Fitting a minibinder to a four helix bundle

A protein surface built from helices poses a mixed chemical problem. Its oily side chains favor being covered, while the polar and charged groups between them need water or a suitable partner. The target here is a four helix bundle protein from an Acidobacteriota bacterium, and the binder is a helical miniprotein of 76 residues.

Target sequence: MFGKTRAMSTAQLLNVLIGMSDSIICERAFEFASRILKLCDRLDQRGSSARLVGRQLMECGTSIGSNAEEAQEGQTKPDYIAKMSISRKEARETTYWLRLIIKNGYATTSELMWEVSEANQLLAMIRAAIRTAKSSPNRGNGL

Starting binder: MSEQKGRLADAQEVIGKVDKAMEKLMKGDPDGKSKKMKALLEQLRDALKEDDEELADVLMDILPIMLFYVRRKAKQ

Predicted structure:
Amino acid sequence: MFGKTRAMSTAQLLNVLIGMSDSIICERAFEFASRILKLCDRLDQRGSSARLVGRQLMECGTSIGSNAEEAQEGQTKPDYIAKMSISRKEARETTYWLRLIIKNGYATTSELMWEVSEANQLLAMIRAAIRTAKSSPNRGNGL
Amino acid sequence: MSEQKGRLADAQEVIGKVDKAMEKLMKGDPDGKSKKMKALLEQLRDALKEDDEELADVLMDILPIMLFYVRRKAKQ
Repeated sequence: MFGKTRAMSTAQLLNVLIGMSDSIICERAFEFASRILKLCDRLDQRGSSARLVGRQLMECGTSIGSNAEEAQEGQTKPDYIAKMSISRKEARETTYWLRLIIKNGYATTSELMWEVSEANQLLAMIRAAIRTAKSSPNRGNGL
Repeated sequence: MSEQKGRLADAQEVIGKVDKAMEKLMKGDPDGKSKKMKALLEQLRDALKEDDEELADVLMDILPIMLFYVRRKAKQ
């Protein structure tokens, strides 16, 4: 018992790593939601179609972070994956609305460069987090 | 065997990129998350020396998330 190293097992390291990457996702998704709200305020001023699309964007763009934070409250791997999968769906939908906004001239590519880049990075990060949670087969014996 | 060495070497290379970006961030005013990330990277590097293919695979998925974070913070 004395002299037991404080080095973490591979399973413990993976849990810490997943937790840290989840913290990054949640932090960036919160900032993204704040920026989406401001974008939607601008879209409200650009006609009824732009406003309608902006309301769709608002719902999915703010839901990325709310679902990612909900995943942190999950007590099982399936709960985590289910909530992160919802966050992934919202991120994918967000990229769709951003493309549609640009396609219809409600905003320019230059105007939305940050939002498009961030939405794509959030989507990639959430996909990676889900793959990591699913591809930990040695966790079945890590009890 | 050669695939295992390729994945391990790829993971070590990405860790090196995160370390390099972290070095720039640490010269500024690093936050608590960045300090925890630095400590974690040191442990991961040590664990990766044990030739753990599962760890290398997971790292290749997650380390880019950490790299984006560090590079973003270094710009701020």

All structures and changes in binding here come from prediction, not experiment. Each variant makes one or more swaps in the template, the best binder so far. The first template is the starting design, which has no reliable placement on the target.

1. Q: What does swapping leucine 55 to valine do? A: Predicted binding is far stronger, and this variant becomes the template. The binder now settles into a defined position, with Val55, on its third helix, just grazing target Thr10 and Leu14. Valine may fit there more easily than leucine, but such light contact does not explain so large a gain.

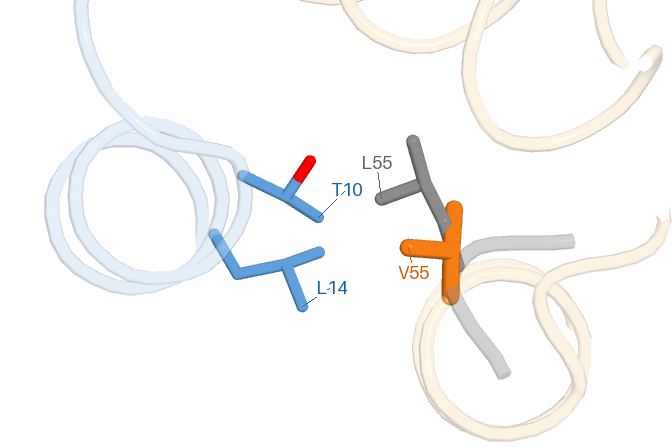
Leucine 55 to valine, with the old side chain in gray, the new one in orange, and target Thr10 and Leu14 in blue. The close-ups each come from a single predicted structure, whose polar contacts are dashed; the text goes by what most predictions agree on, which may be fewer bonds.

2. Q: How do leucine 41 to isoleucine, tyrosine 69 to phenylalanine and lysine 75 to arginine fare? A: The variant ranks far worse and cannot be placed reliably. In the template, binder Leu41 brushes target Leu17, binder Tyr69 rests on target Ile24, and binder Lys75 has no lasting partner. Each swap is chemically modest, and none can be singled out.

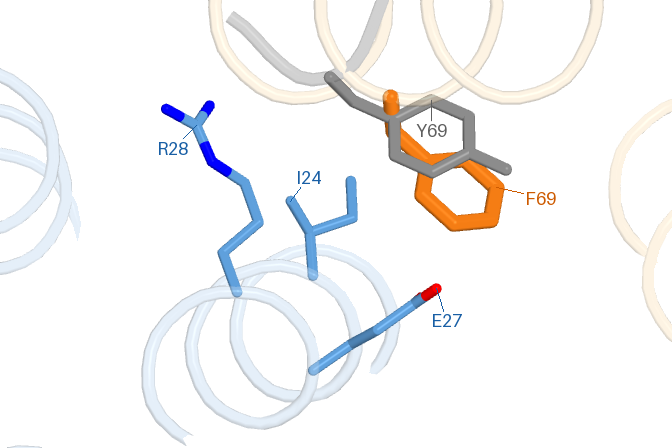
Tyrosine 69 to phenylalanine, beside target Ile24, Glu27 and Arg28.

3. Q: What about glutamine 4 to lysine, leucine 44 to methionine and isoleucine 65 to valine? A: Together they are predicted to weaken binding. On the binder's third helix, the shorter Val65 keeps target Ser21, Ile24 and Met125 but loses Ala128. On its second, Met44 trades target Leu13 and Leu14 for Leu17, while binder position 4 stays out of contact. Binder Phe68 also loses a backbone hydrogen bond with target Arg28, so a generally looser fit may be responsible.

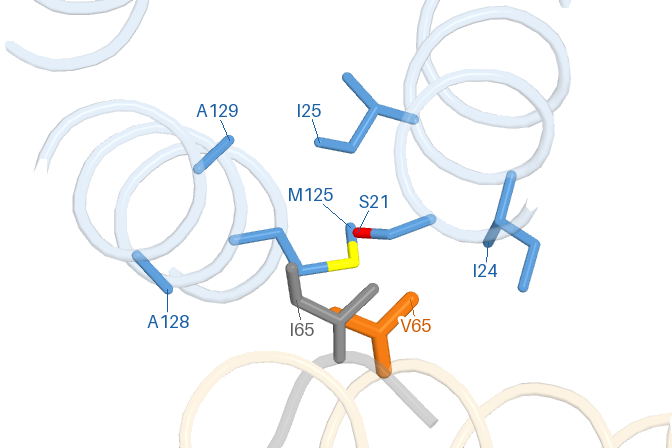
Isoleucine 65 to valine, among target Ser21, Ile24, Met125 and Ala128.

4. Q: What follows from isoleucine 62 to tryptophan alone? A: Predicted binding is far weaker, with no dependable bound arrangement. Binder Ile62 lies against target Leu17 and Ile18. Tryptophan is also hydrophobic, so the likely trouble is fitting its broad double ring between closely packed helices.

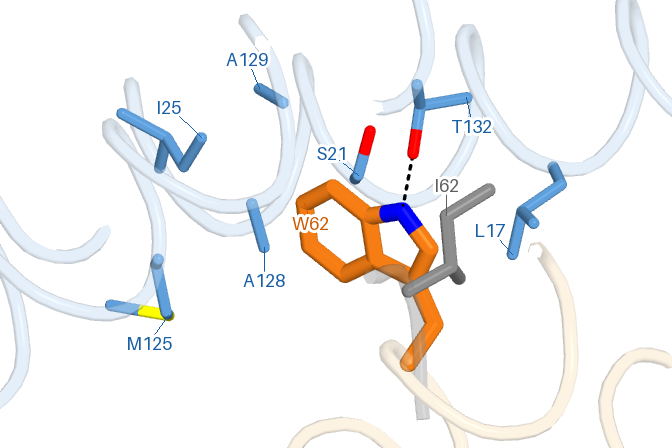
Isoleucine 62 to tryptophan, near target Leu17, Ser21, Ala128 and Thr132.

5. Q: What comes of aspartate 61 to asparagine, phenylalanine 68 to tyrosine and arginine 72 to tyrosine? A: The variant ranks better, and all three swaps carry forward. Binder Arg72 holds a positive charge near target Arg28, whereas tyrosine keeps the contact without the repulsion, a plausible source of the gain. Binder Asn61 replaces a salt bridge to target Arg131 with a hydrogen bond, and binder Tyr68 retains only target Met125 in this model.

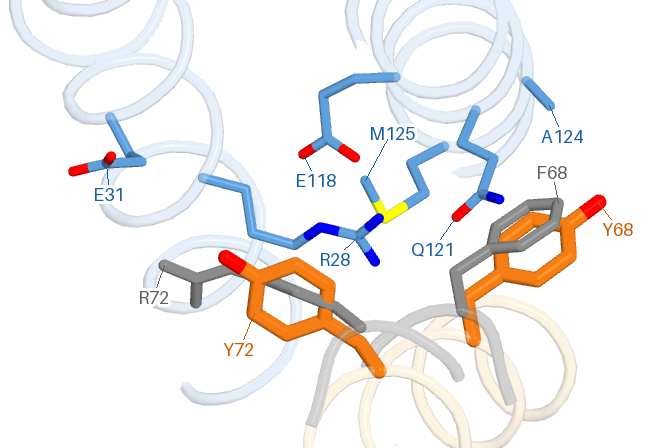
Phenylalanine 68 to tyrosine and arginine 72 to tyrosine, with target Arg28, Gln121 and Met125.

6. Q: How does the template respond to lysine 35 to alanine, leucine 40 to asparagine and isoleucine 65 to valine? A: The set is predicted to be very harmful, leaving no convincing complex. Binder Lys35 has no regular target contact, but binder Leu40 covers target Val16 and Leu17. Making it polar while shortening binder Ile65 probably erodes two hydrophobic patches at once.

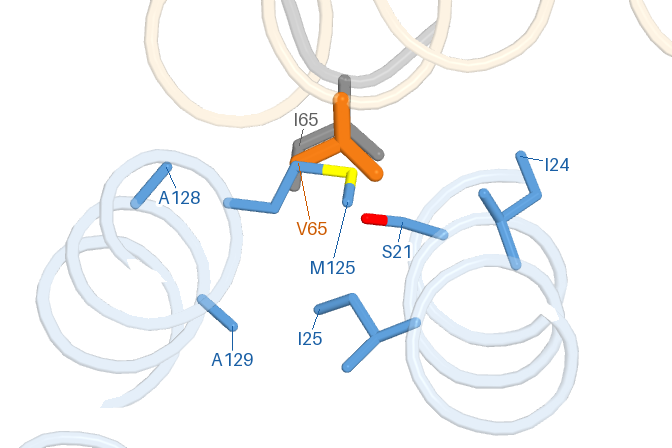
Isoleucine 65 to valine, facing target Ser21, Ile24, Met125 and Ala128.

7. Q: And leucine 40 to asparagine with leucine 44 to methionine and aspartate 52 to asparagine? A: This variant ranks far worse. Binder Asn40 and Met44 both lie on target Val16 and Met20, while binder Lys33 and Lys36 lose their hold on that methionine. Asn52, in a binder loop, gains a hydrogen bond to target Thr10. Pressing the polar amide at position 40 against an oily surface may cost more than this bond repays.

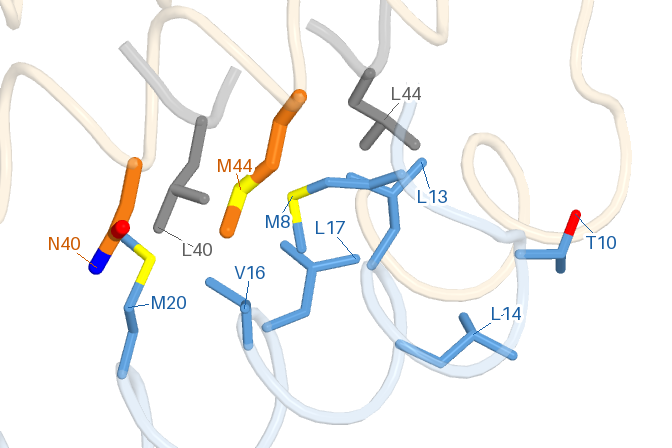
Leucine 44 to methionine and leucine 40 to asparagine, along target Leu13, Val16, Leu17 and Met20.

8. Q: What happens with methionine 37 to leucine, valine 55 to glutamate and alanine 56 to leucine? A: Predicted binding is stronger, making this the new template. Binder Glu55 sits more fully on target Thr10 and Leu14 than valine does, perhaps through its longer carbon stem. Binder Leu37 keeps target Met20 but releases Ile24, which binder Met66 picks up along with target Ser21. Binder Leu56 makes no consistent contact, so any contribution is probably indirect.

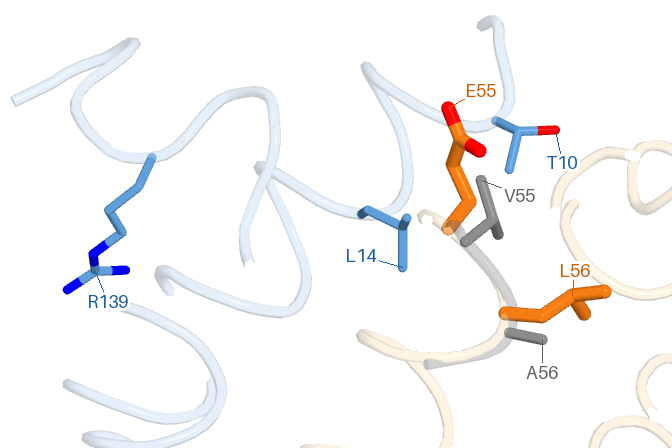
Valine 55 to glutamate and alanine 56 to leucine, with target Thr10, Leu14 and Arg139.

9. Q: Where do leucine 44 to tyrosine, glutamate 55 to tyrosine and tyrosine 68 to glutamine lead? A: They are predicted to weaken binding greatly, and the binder's position becomes uncertain. A ring may crowd the spot where binder Leu44 meets target Leu13 and Leu17. Glutamine also lacks the flat face that binder Tyr68 now lays over target Gln121, Ala124 and Met125, though any of the swaps could be responsible.

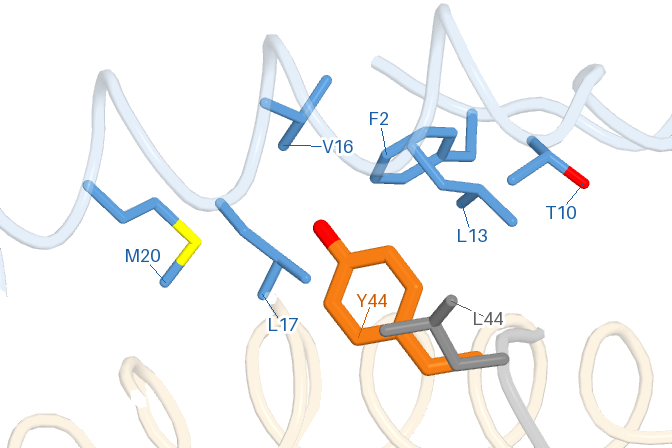
Leucine 44 to tyrosine, near target Thr10, Leu13 and Leu17.

10. Q: What is the effect of leucine 44 to methionine, aspartate 52 to asparagine and methionine 66 to phenylalanine? A: The trio is predicted to be helpful and joins the template. Binder Phe66 covers the same target residues as methionine (Leu17, Met20, Ser21 and Ile24), possibly more snugly with its rigid ring. Binder Met44 adds target Thr10 and Leu14 to Leu13 and Leu17, while binder Asn52 only skims target Thr10. The first two swaps also appear in variant 7, so their value may depend on their neighbors.

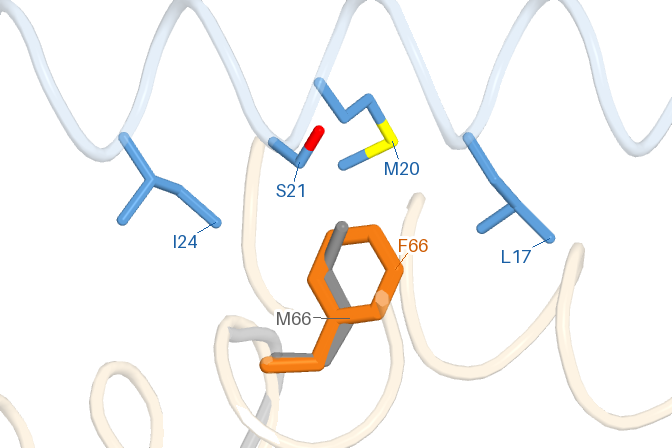
Methionine 66 to phenylalanine, against target Leu17, Met20, Ser21 and Ile24.

11. Q: How about leucine 40 to isoleucine, leucine 48 to tyrosine and tyrosine 72 to arginine? A: The variant ranks far worse, with no trustworthy placement. Binder Tyr72 contacts target Arg28 and Glu118, and arginine could revive the repulsion from the former. Altered branching over target Val16 and Leu17, or a larger loop residue near target Thr10, could also contribute.

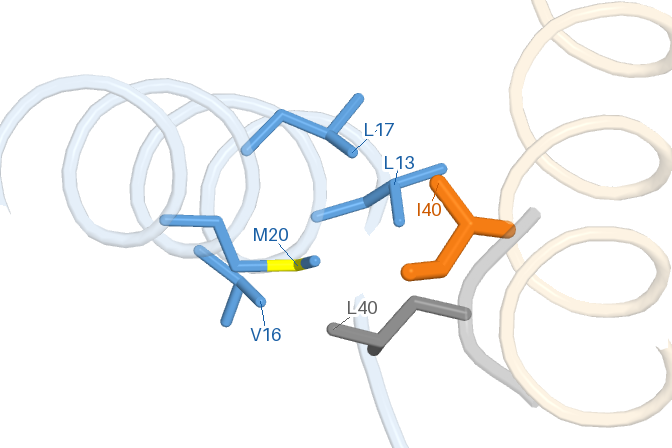
Leucine 40 to isoleucine, beside target Leu13, Val16, Leu17 and Met20.

12. Q: What do lysine 36 to valine, leucine 41 to phenylalanine and asparagine 61 to leucine bring? A: Predicted binding is much weaker, and no clear complex emerges. Binder Lys36 and Leu41 lean on target Met20 and Leu17 respectively, while binder Asn61 borders polar target Arg131, Thr132 and Ser135. Extra hydrophobicity seems no substitute for matching local shape and polarity.

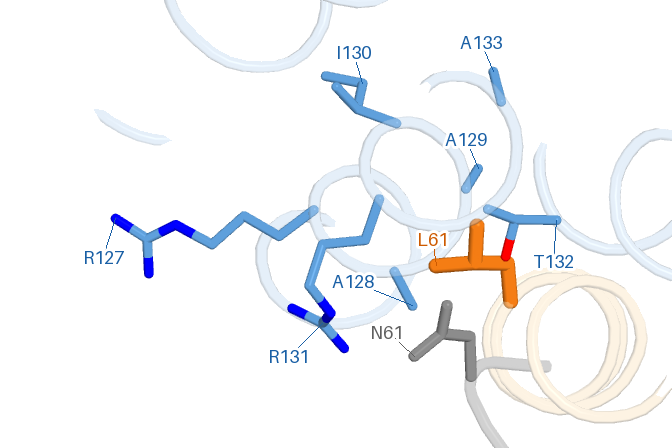
Asparagine 61 to leucine, overlaid on the template's bound position, near target Ala128, Arg131 and Thr132.

13. Q: What results from lysine 17 to glutamate, alanine 47 to isoleucine and isoleucine 65 to valine? A: The combination is predicted to be very harmful. Binder position 17 stays off the interface, and binder Ile47 settles onto target Thr10 as binder Met44 loses it. Binder Val65 again falls short of target Ala128, and binder Leu41 leaves target Leu17, suggesting that more packing is lost than gained.

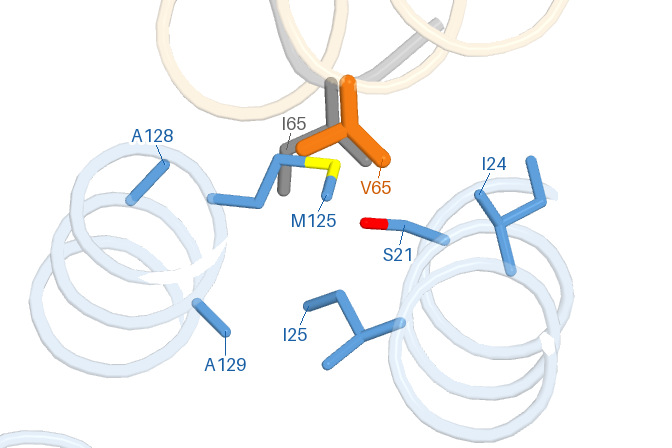
Isoleucine 65 to valine, with target Ile24, Met125 and Ala128.

14. Q: How do leucine 40 to asparagine, proline 64 to glutamate and isoleucine 65 to valine compare with the template? A: The variant ranks worse. Binder Glu64 forms a salt bridge with target Arg131, where proline has no stable contact. However, binder Asn40 only grazes the patch around target Val16 and Leu17, and binder Val65 misses target Ala128. The new charge pair apparently cannot offset the thinner packing.

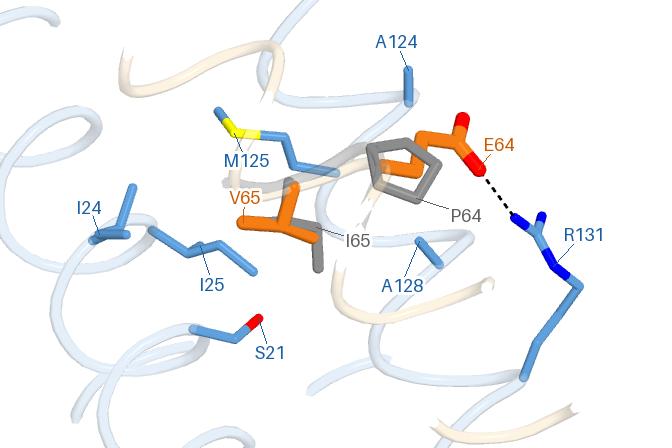
Isoleucine 65 to valine and proline 64 to glutamate, near target Met125, Ala128 and Arg131.

15. Q: What about asparagine 61 to threonine, isoleucine 62 to phenylalanine and isoleucine 65 to arginine? A: These swaps are predicted to weaken binding sharply. Binder Arg65 makes hydrogen bonds to target Ser21 and Thr132 but gives up Ile24 and Met125. Binder Phe62 gains target Leu14 and loses Thr132, which binder Thr61 scarcely reaches. Placing a charge in a largely oily groove is a likely cost.

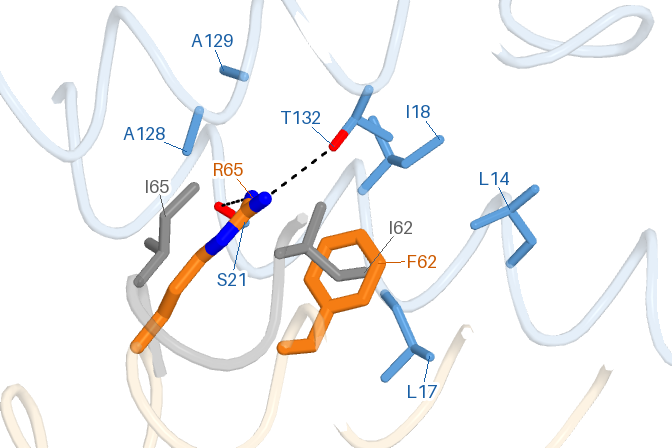
Isoleucine 62 to phenylalanine and isoleucine 65 to arginine, among target Leu17, Ser21, Ala128 and Thr132.

16. Q: What happens with leucine 40 to arginine, asparagine 52 to phenylalanine and leucine 59 to glutamine? A: Predicted binding is far weaker, and the binder finds no settled position. The two leucines cover target Leu14, Val16 and Leu17, which offer charged or polar replacements no side chain to pair with. Binder Asn52 has little contact to lose.

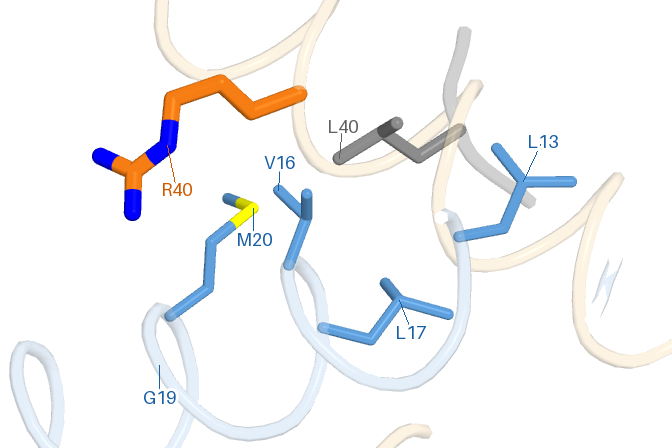
Leucine 40 to arginine, superimposed on the template's bound position, by target Val16, Leu17 and Met20.

17. Q: How do lysine 33 to leucine, alanine 47 to asparagine and isoleucine 65 to leucine fare? A: The variant ranks far worse and lacks a credible docking position. Leucine cannot supply binder Lys33's hydrogen bond to target Ser23 or its salt bridge with target Glu27. The changed branching at binder position 65 may matter too, as may the larger residue beside target Thr10.

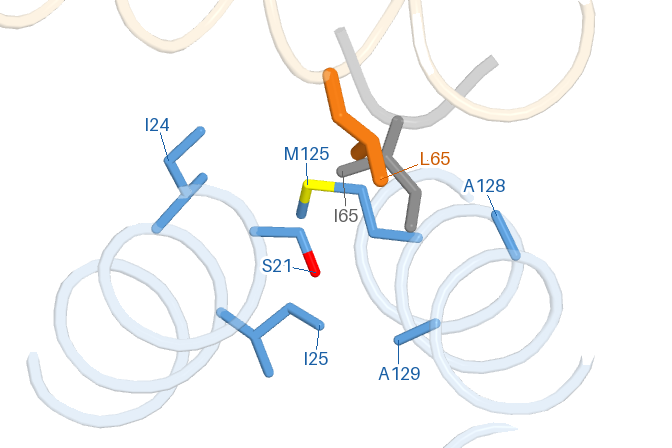
Isoleucine 65 to leucine, among target Ser21, Ile24, Met125 and Ala128.

18. Q: What comes of asparagine 52 to leucine, glutamate 55 to tyrosine and valine 58 to leucine? A: They are predicted to be strongly harmful. Binder Tyr55 still touches target Thr10, but loses glutamate's hydrogen bonds to that residue and the backbone of target Ala11. Binder Leu58 leaves target Leu14 and Ile18 for Ser135, and binder Leu52 has no lasting contact. This end of the interface appears to lose both polar and oily anchors.

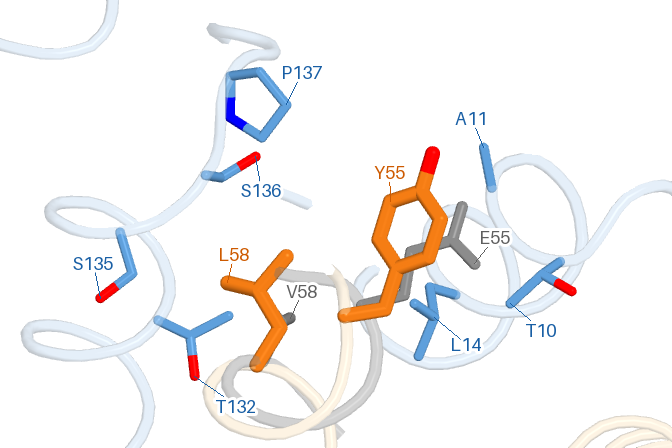
Valine 58 to leucine and glutamate 55 to tyrosine, with target Thr10, Ala11, Leu14 and Ser135.

The best design overall is variant 10, which also builds on variants 1, 5 and 8 and ranks far better than the start, with a confidently predicted interface.

Final binder: MSEQKGRLADAQEVIGKVDKAMEKLMKGDPDGKSKKLKALLEQMRDALKEDNEEELDVLMNILPIFLYYVRYKAKQ

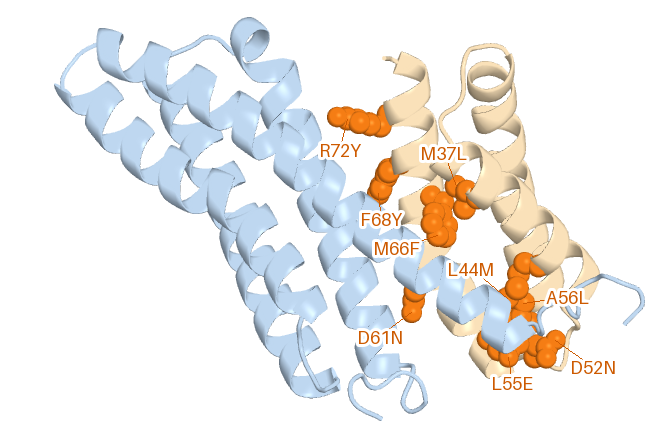
The final complex, with the target in pale blue, the binder in pale orange and side chains that differ from the start as orange spheres.

The predictions favor a binder whose second and third helices cover the target's oily stripe from Leu13 to Ile24. Binder Leu37, Leu40, Leu41, Met44, Val58, Leu59 and Ile62 supply medium-sized hydrophobic side chains, with rings at Phe66 and Tyr69. Binder Ile65 bridges two target helices, reaching from Ser21 and Ile24 to Met125 and Ala128.

Around this core, the models favor matched polar groups: binder Lys33 at target Ser23 and Glu27, binder Glu55 at target Thr10 and Ala11, and uncharged binder Tyr68 and Tyr72 beside target Arg28.

They argue against tryptophan at binder position 62 and leucine at 55, the only preferences isolated by single swaps. More tentatively, the grouped swaps suggest avoiding polar residues at 40, replacements for isoleucine at 65, tyrosine at 55 and a positive charge at 72.